User: I'd like to learn what makes a binder better against one target, a short-chain dehydrogenase/reductase from Cyanophyceae, possibly just one domain of it. Its sequence is: MNNKVAVVVGATWGIGAAVARKLAQTGTKLVLVARNSTQLQTLAKELETTEVLPVSTDITDPQQVDSLIQKTSDYLGQIDILINAAGAGILKQWNKMEINIQPESHLFF
The starting binder is a nanobody, numbered sequentially along the chain: EVQLVESGGGLVQTGDSLRLSCAASGSILSIYPSAWFRQAPGKQRELVARVFRDGETNYADFAKVRFTISRDTAKQTVYLQMSSLRPEDTAVYYCAVPGPLEDYWGQGTQVTVSS

Structure prediction before any mutation:
């Protein structure tokens, strides 16, 4: 059984959505992150074969990133994979999410 | 709208058992993970236990031995069975379900354990 938890930032567009679909097929639990909550909920319903949490987050807002990290920890436990498909990232805020994340698990698009 | 209603709290003595219930509206416990949290006076709210959508469970260290979370999807209810209660378990207990913006919380149920 695959108990990994992946956070996919930029999940409602292009490569982010494609990666989320692939990870769902492997039984990976997902946190889908984008600003548009309606698009997130639509994708989450599509991927209901695995546990999927849509979380509307403005990643430029440090408080919202902290809330995202706390919600993920509270409901799904550890973060194993971080995929940033939203473009140039805010790496300082993402360092709080790197407990037990392998170096090759950080993807930027 | 999402509604969560906790019940089953009360005043008990050290060593007693207590079962908390959280009734959820609609079918939300079939779709989302859920959790019990507690908040003691003057302390931060802390996770007690969670149940994933697939039925797997996970516990905070202090709860692993003495507490059991369970879910009845037919009744849309999540339970927290607490045994061997101690005065430090005194807190307001909340059930919660994650939302896309804010989480959904019940109003809480008070558990008081006298020494």
């Amino acid at each position: 059984m695959n108990n990994k938890v992946a956070v996919v930032v930029g999940a409602t567009w292009g490569i982010g959505a494609a990666v989320a679909r692939k990870l769902a097929q492997t039984g990976t639990k997902l946190v889908l992150v984008a600003r548009n909550s309606t698009q997130l909920q639509t994708l989450a319903k599509e991927l209901e074969t695995t546990e999927v949490l849509p979380v509307s987050t403005d990643i430029t807002d440090p408080q919202q990133v902290d809330s995202l990290i706390q919600k993920t920890s509270d409901y799904l436990g550890q973060i194993d994979i971080l995929i940033n498909a939203a473009g140039a990232g805010i790496l300082k805020q993402w360092n709080k999410m790197e407990i037990n994340i392998q170096p090759e698990s950080h993807l930027f698009f | 709208e999402v509604q969560l209603v906790e019940s089953g709290g009360g005043l008990v003595q050290t060593g007693d058992s207590l079962r908390l219930s959280c009734a959820a509206s609609g079918s939300i416990l079939s779709i989302y993970p859920s959790a019990w949290f507690r908040q003691a006076p003057g302390k931060q709210r802390e996770l007690v236990a969670r149940v994933f959508r697939d039925g797997e469970t996970n516990y905070a260290d202090f709860a692993k031995v003495r507490f059991t979370i369970s879910r009845d999807t037919a009744k849309q209810t999540v339970y927290l069975q607490m045994s061997s209660l101690r005065p430090e378990d005194t807190a307001v207990y909340y059930c919660a379900v994650p939302g896309p913006l804010e989480d959904y919380w019940g109003q809480g149920t008070q558990v008081t354990v006298s020494s």
How does it sit?

Model: Everything here is computed, not measured: the structures are modelled, and each mutation's effect is inferred from how a structure prediction model rates the interface. Real binding is unknown.

In the model, all three binding loops touch the target. In the first, Pro33 and Ala35 rest against target Tyr75. In the second, Arg50 hydrogen-bonds through its side chain to the backbone of target Ser73 and Asp74, Arg53 does the same with Glu48 and Thr50, Phe52 lies against Leu76, and Asp54 sits near Glu51, which is also negative. In the third, Pro98 nestles among Leu53, Lys71 and Tyr75, Pro100 pairs backbone to backbone with Ser56, and Asp103 forms a salt bridge with Lys71.

User: Start with the third loop. What does proline 100 to tryptophan do?

Model: It ranks lower than the baseline, so Pro100 stays. Proline's contact is the backbone hydrogen bond to target Ser56. The model doesn't settle on a placement for Trp100, so the contacts can't explain the drop; the large ring may simply be hard to fit.

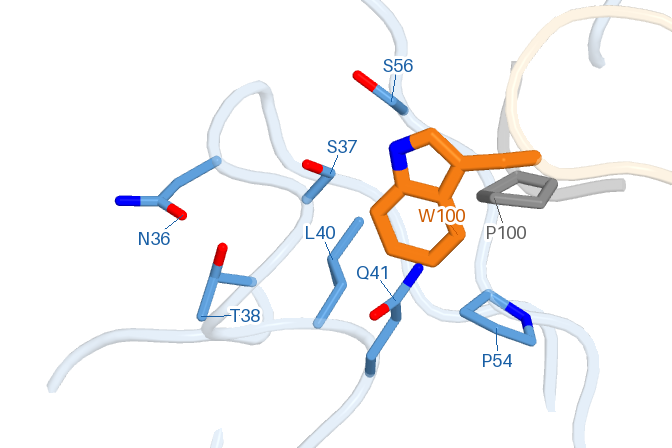
Proline 100 to tryptophan near target Ser37, Gln41, Pro54 and Ser56, with the old side chain gray, the new one orange and target residues blue. The close-ups each come from a single predicted structure, whose polar contacts are dashed; a bond that most other predictions lack is treated as absent in the text.

User: In the same loop, what about aspartate 103 to tyrosine?

Model: This mutation is expected to hurt, and the baseline keeps Asp103. The aspartate bridges to the positive Lys71 and hydrogen-bonds to Tyr75. Tyrosine has no negative charge to offer Lys71, which probably matters, though its own position is not reliably modelled.

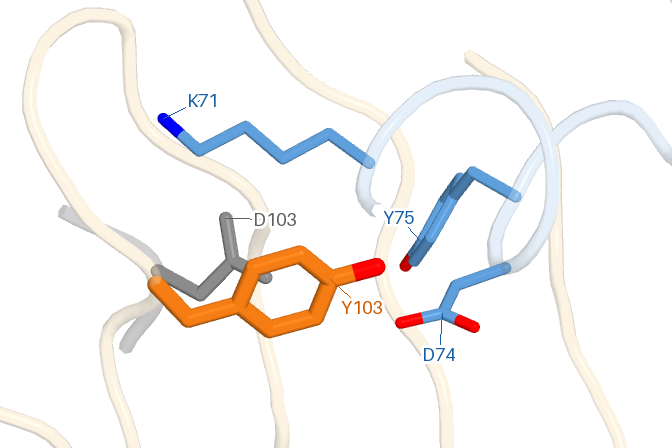
Aspartate 103 to tyrosine beside target Lys71, Asp74 and Tyr75.

User: Next, a pair: proline 33 to aspartate in the first loop and proline 100 to glycine in the third.

Model: Together they make the nanobody less likely to bind, by the model, and neither is kept. Pro33 had been resting on target Glu51, Leu53 and Tyr75, so an aspartate there would bring a negative charge near Glu51, a plausible drawback. Neither new residue is placed with confidence, and the round can't divide the blame.

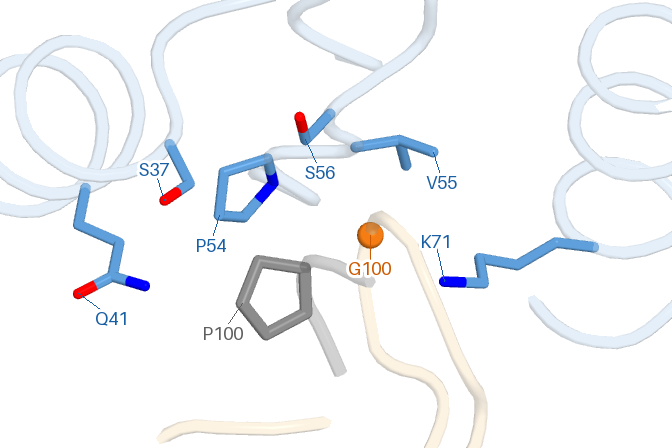
Proline 100 to glycine, laid onto the earlier design's pose, near target Gln41, Pro54, Val55 and Ser56.

User: Back in the first loop, how does alanine 35 to leucine fare?

Model: Predicted affinity decreases, and Ala35 remains. Alanine makes a small contact with target Tyr75. Leucine is bulkier, and there may not be room for it, but the model gives no dependable view of where it goes.

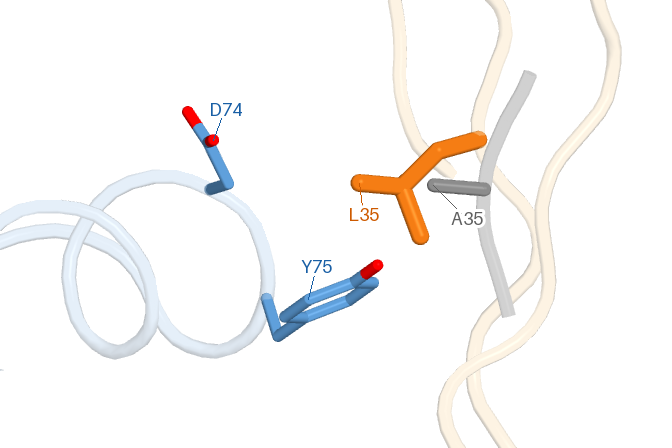
Alanine 35 to leucine near target Asp74 and Tyr75.

User: And in the second loop, phenylalanine 52 to glutamate with arginine 53 to tryptophan?

Model: The pair ranks below the baseline and is dropped. Phe52 had touched Leu76, while Arg53 had reached the backbone of Glu48 and Thr50. Tryptophan lacks arginine's positive charge and glutamate adds a negative one, a poor match for a patch containing Glu48 and Glu51. That is an inference; neither replacement is confidently positioned, and their effects aren't separated.

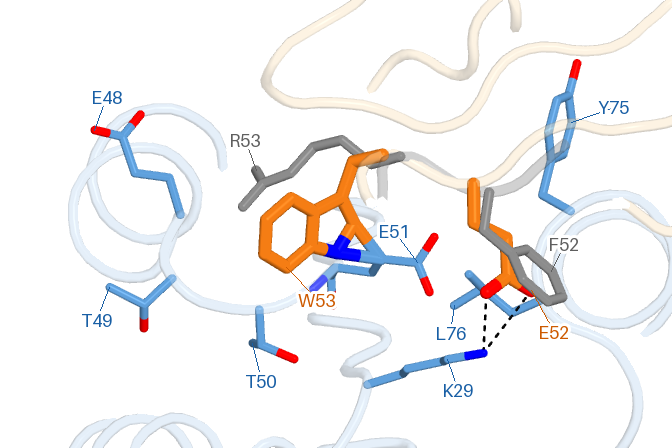
Phenylalanine 52 to glutamate and arginine 53 to tryptophan near target Glu48, Thr50, Glu51 and Leu76.

User: One position along, what happens with aspartate 54 to leucine?

Model: By a large margin, this version is predicted to bind more tightly, and it becomes the baseline. Asp54 had faced Glu51, negative against negative. Leu54 packs against Thr49, Thr50 and Glu51, and its backbone hydrogen-bonds to Glu51. Removing the repulsion likely helps. Nearby, Phe52 gains contact with Lys29, though Arg53 and Pro33 lose their packing on Glu51.

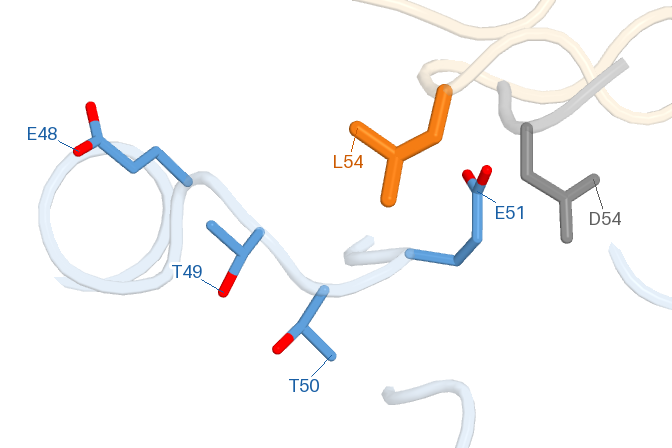
Aspartate 54 to leucine near target Glu48, Thr49, Thr50 and Glu51.

User: From that new baseline, try arginine 53 to lysine together with proline 100 to isoleucine.

Model: The double mutant ranks higher, and both mutations are carried forward. Lys53 keeps a positive side chain hydrogen-bonded to target backbone, now at Glu48 and Thr50. Ile100 retains the backbone bond to Ser56 and spreads over Ser37, Leu40, Gln41, Pro54 and Val55, where proline had packed only on Gln41. The added nonpolar contact is a likely contributor, but the two changes arrived together.

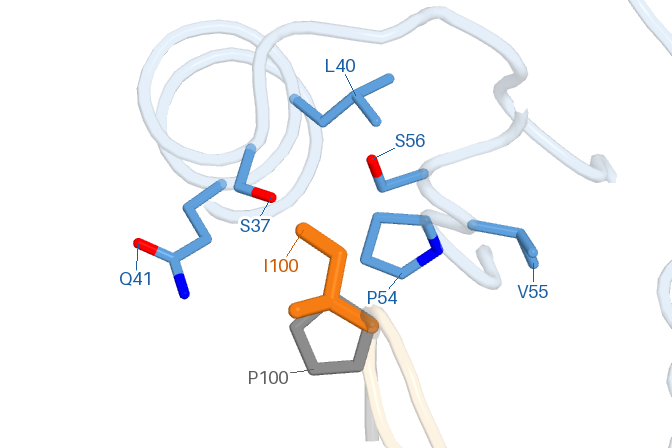
Proline 100 to isoleucine among target Ser37, Leu40, Gln41, Pro54 and Val55.

User: What if arginine 50, at the start of the second loop, becomes leucine?

Model: The model expects a large loss, so Arg50 stays. Its side chain hydrogen-bonds to the backbone of Ser73 and Asp74 and lies on Tyr75. Leucine's side chain can't form hydrogen bonds, which probably accounts for much of the loss, even though its placement is uncertain.

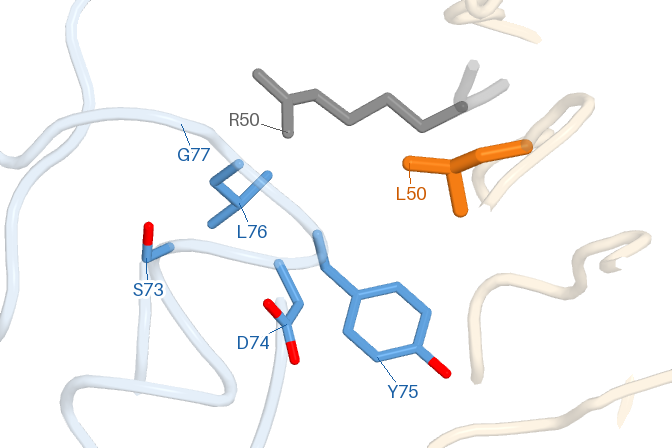
Arginine 50 to leucine near target Ser73, Asp74, Tyr75 and Leu76.

User: Now phenylalanine 52 to tryptophan, paired with aspartate 103 to asparagine?

Model: Far less likely to bind, by the model; the baseline holds. Trp52 still covers Lys29, Glu51 and Leu76, swapping Tyr75 for Val52. Asn103 keeps a hydrogen bond to Lys71 but, being neutral, gives up the salt bridge. That lost charge pairing may matter, though the round doesn't isolate it.

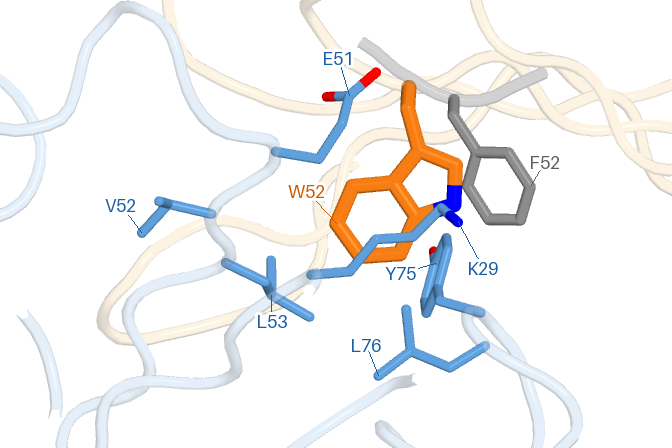
Phenylalanine 52 to tryptophan near target Lys29, Glu51, Val52 and Leu76.

User: Early in the third loop, consider valine 97 to leucine with proline 98 to phenylalanine.

Model: Predicted affinity falls sharply, and neither mutation is adopted. Val97 had little contact to lose. Phe98, however, leaves Leu53 and Lys71 for Asp74, keeping only Tyr75 from proline's set. Ala35, Lys53 and Ile100 also lose contacts, so the extra bulk may disturb the surroundings.

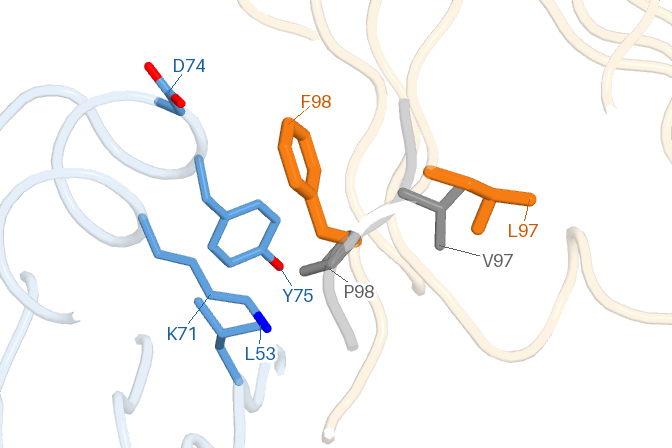
Valine 97 to leucine and proline 98 to phenylalanine near target Leu53, Lys71, Asp74 and Tyr75.

User: How about alanine 35 to phenylalanine plus leucine 101 to tyrosine?

Model: This combination is predicted to bind much more weakly, so the baseline is unchanged. Its own contacts don't show why: Phe35 still touches Tyr75, and Tyr101 adds a hydrogen bond to Ser37 while staying on Ser56. Around them, Pro33 leaves Tyr75 and Arg50 loses its bond to the Ser73 backbone, so a crowded first loop is one possible reason.

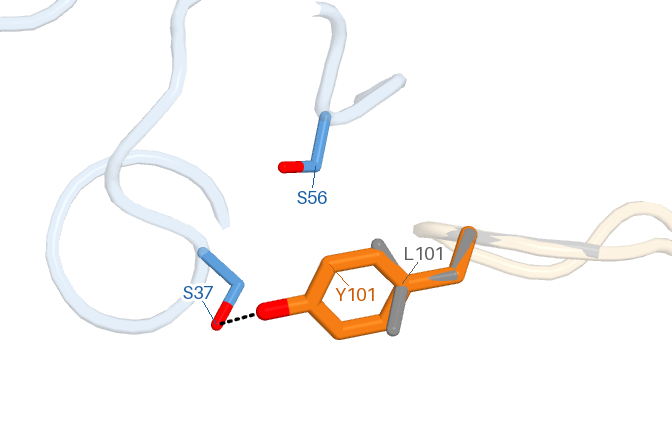
Leucine 101 to tyrosine near target Ser37 and Ser56.

User: Returning to the second loop, what of lysine 53 to asparagine, with glutamate 102 to leucine in the third?

Model: The pair is expected to hurt, and Lys53 and Glu102 stay. Asn53 keeps its backbone bond to Glu51 but loses the side-chain bonds to the backbone of Glu48 and Thr50. Residue 102 has only a marginal contact with Lys71 either way, so the loss at 53 is the likelier cause, though not a proven one.

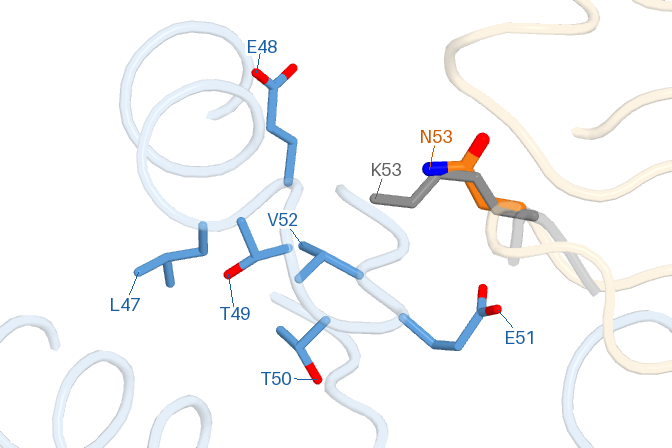
Lysine 53 to asparagine near target Glu48, Thr50 and Glu51.

User: Suppose leucine 54 goes back to aspartate while proline 98 becomes valine.

Model: The design ranks far lower, and both mutations are rejected. Aspartate would again put a negative charge by Glu51, a reasonable suspect. Pro98's contacts with Leu53, Lys71 and Tyr75 are also at stake, but neither new side chain has a trustworthy position.

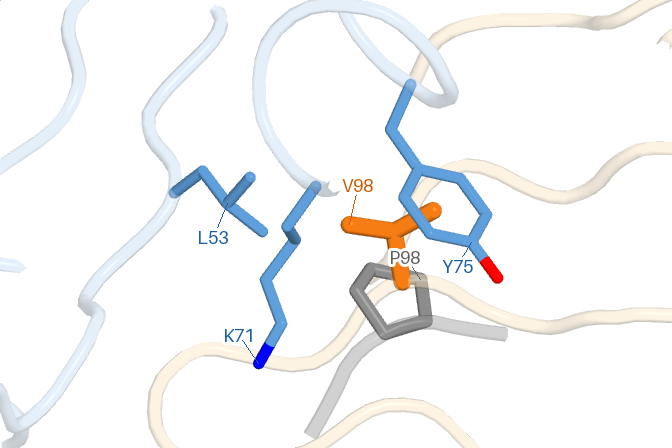
Proline 98 to valine, laid onto the earlier design's pose, near target Leu53, Lys71 and Tyr75.

User: And proline 98 to valine with alanine 96 to valine instead?

Model: Again a steep drop in predicted affinity, and again the baseline survives. Ala96 had only grazed Tyr75, whereas Pro98 was well seated, so position 98 is the more probable source. The model places neither valine confidently, so the contacts leave the cause open.

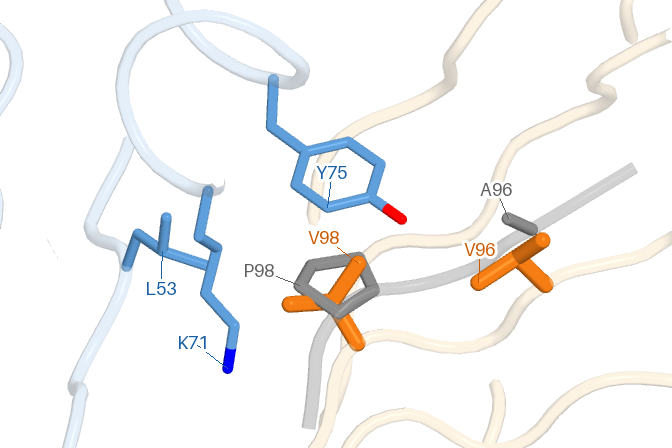
Alanine 96 to valine and proline 98 to valine near target Leu53, Lys71 and Tyr75.

User: What about phenylalanine 52 to leucine with leucine 101 to asparagine?

Model: More likely to bind, by the model, and the pair joins the baseline. Leu52 still packs on Lys29, Glu51 and Leu76, giving up Tyr75. Asn101 trades packing on Ser56 for a hydrogen bond from its backbone to Lys71. Arg50 now also bonds to the backbone of Leu76, perhaps because the smaller Leu52 leaves it space. Which mutation helps more is unresolved.

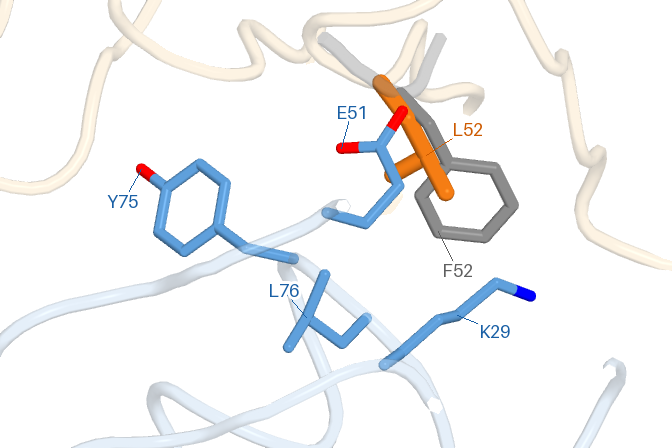
Phenylalanine 52 to leucine near target Lys29, Glu51, Tyr75 and Leu76.

User: With that baseline, does arginine 50 to tyrosine change anything?

Model: Yes, it is predicted to weaken binding greatly, so arginine stays. Tyr50 packs on Asp74 and Tyr75 but loses the side-chain hydrogen bonds to the backbone of Ser73, Asp74 and Leu76. An aromatic ring apparently doesn't make up for them.

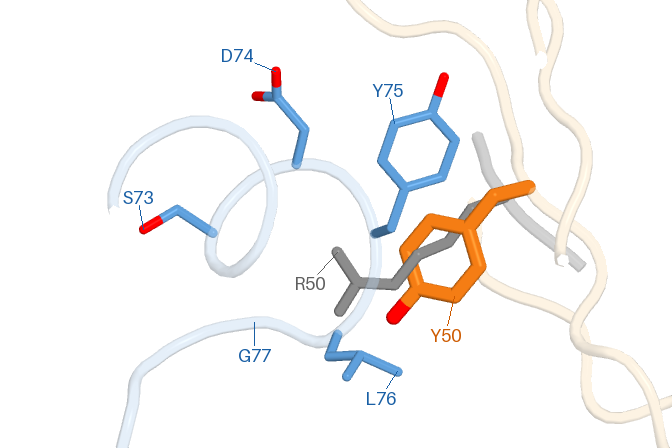
Arginine 50 to tyrosine near target Ser73, Asp74, Tyr75 and Leu76.

User: Then leucine 54 to histidine?

Model: It ranks about level with the baseline, which keeps Leu54. His54 adds a side-chain hydrogen bond to Glu51 but drops its packing on Thr50, and Arg50 loses its contacts with Leu76. Those gains and losses may roughly cancel.

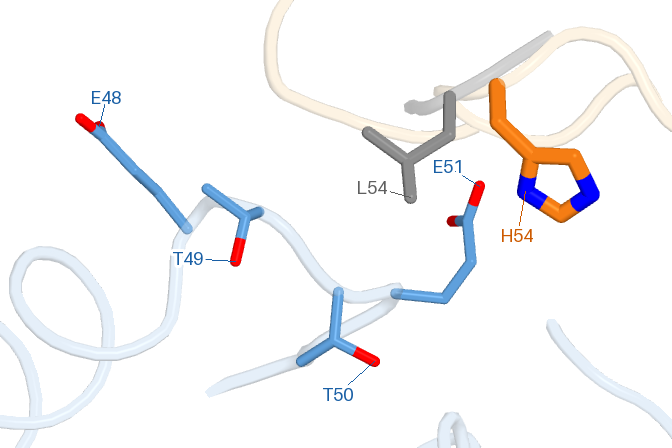
Leucine 54 to histidine near target Thr49, Thr50 and Glu51.

User: And isoleucine 100 to leucine?

Model: Predicted affinity hardly moves, and Ile100 is retained. Leu100 holds on to Leu40, Gln41, Pro54 and the backbone bond to Ser56, while letting go of Ser37 and Val55. The two side chains are similar in size and equally nonpolar, which fits the near tie.

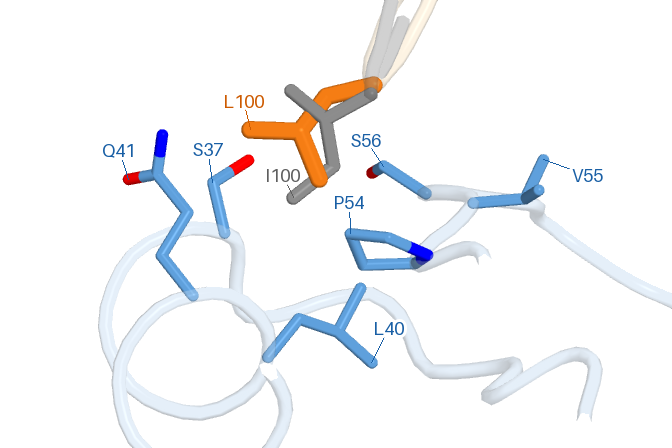
Isoleucine 100 to leucine near target Ser37, Leu40, Gln41, Pro54 and Val55.

User: So which design comes out on top?

Model: The one carrying Leu52, Lys53, Leu54, Ile100 and Asn101, which ranks far above the start. Its modelled interface is confident, and includes a salt bridge between Glu56 and target Lys29. Its sequence is: EVQLVESGGGLVQTGDSLRLSCAASGSILSIYPSAWFRQAPGKQRELVARVLKLGETNYADFAKVRFTISRDTAKQTVYLQMSSLRPEDTAVYYCAVPGINEDYWGQGTQVTVSS

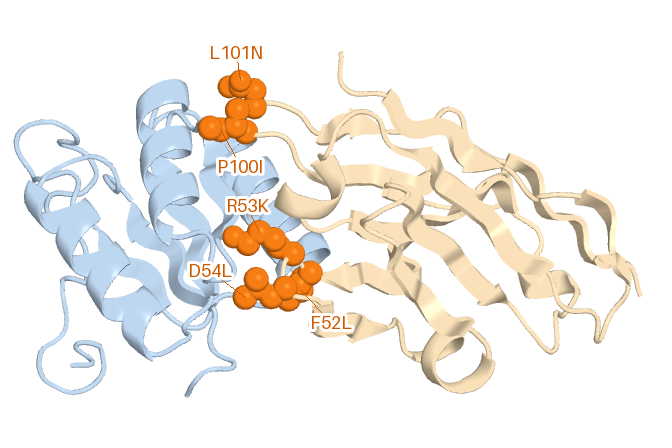
The whole final complex, with the target pale blue, the binder pale orange and the side chains that differ from the start as orange spheres.

User: What does this target want from a binder, then?

Model: The predictions most clearly favor arginine at 50, whose side chain holds the target backbone around Ser73 to Leu76; leucine and tyrosine each fail to replace it. At 54, beside Glu51, they favor leucine or histidine and disfavor aspartate. At 100, a mid-sized nonpolar side chain, isoleucine or leucine, suits the patch around Leu40 and Pro54, while tryptophan ranks lower.

Aspartate at 103 should stay to pair with Lys71: tyrosine ranks lower alone, asparagine only as part of a pair. Position 35 seems to want small alanine, since leucine hurts alone and phenylalanine in company.

Other lessons are more tentative, because the mutations came in pairs. Keep Pro98 against Leu53, Lys71 and Tyr75, and probably Pro33. Prefer leucine at 52 and a positive lysine at 53. Asparagine at 101 is acceptable, but its own contribution is unknown. Above all, avoid adding negative charge near Glu51, and avoid trading Arg50's hydrogen bonds for packing alone.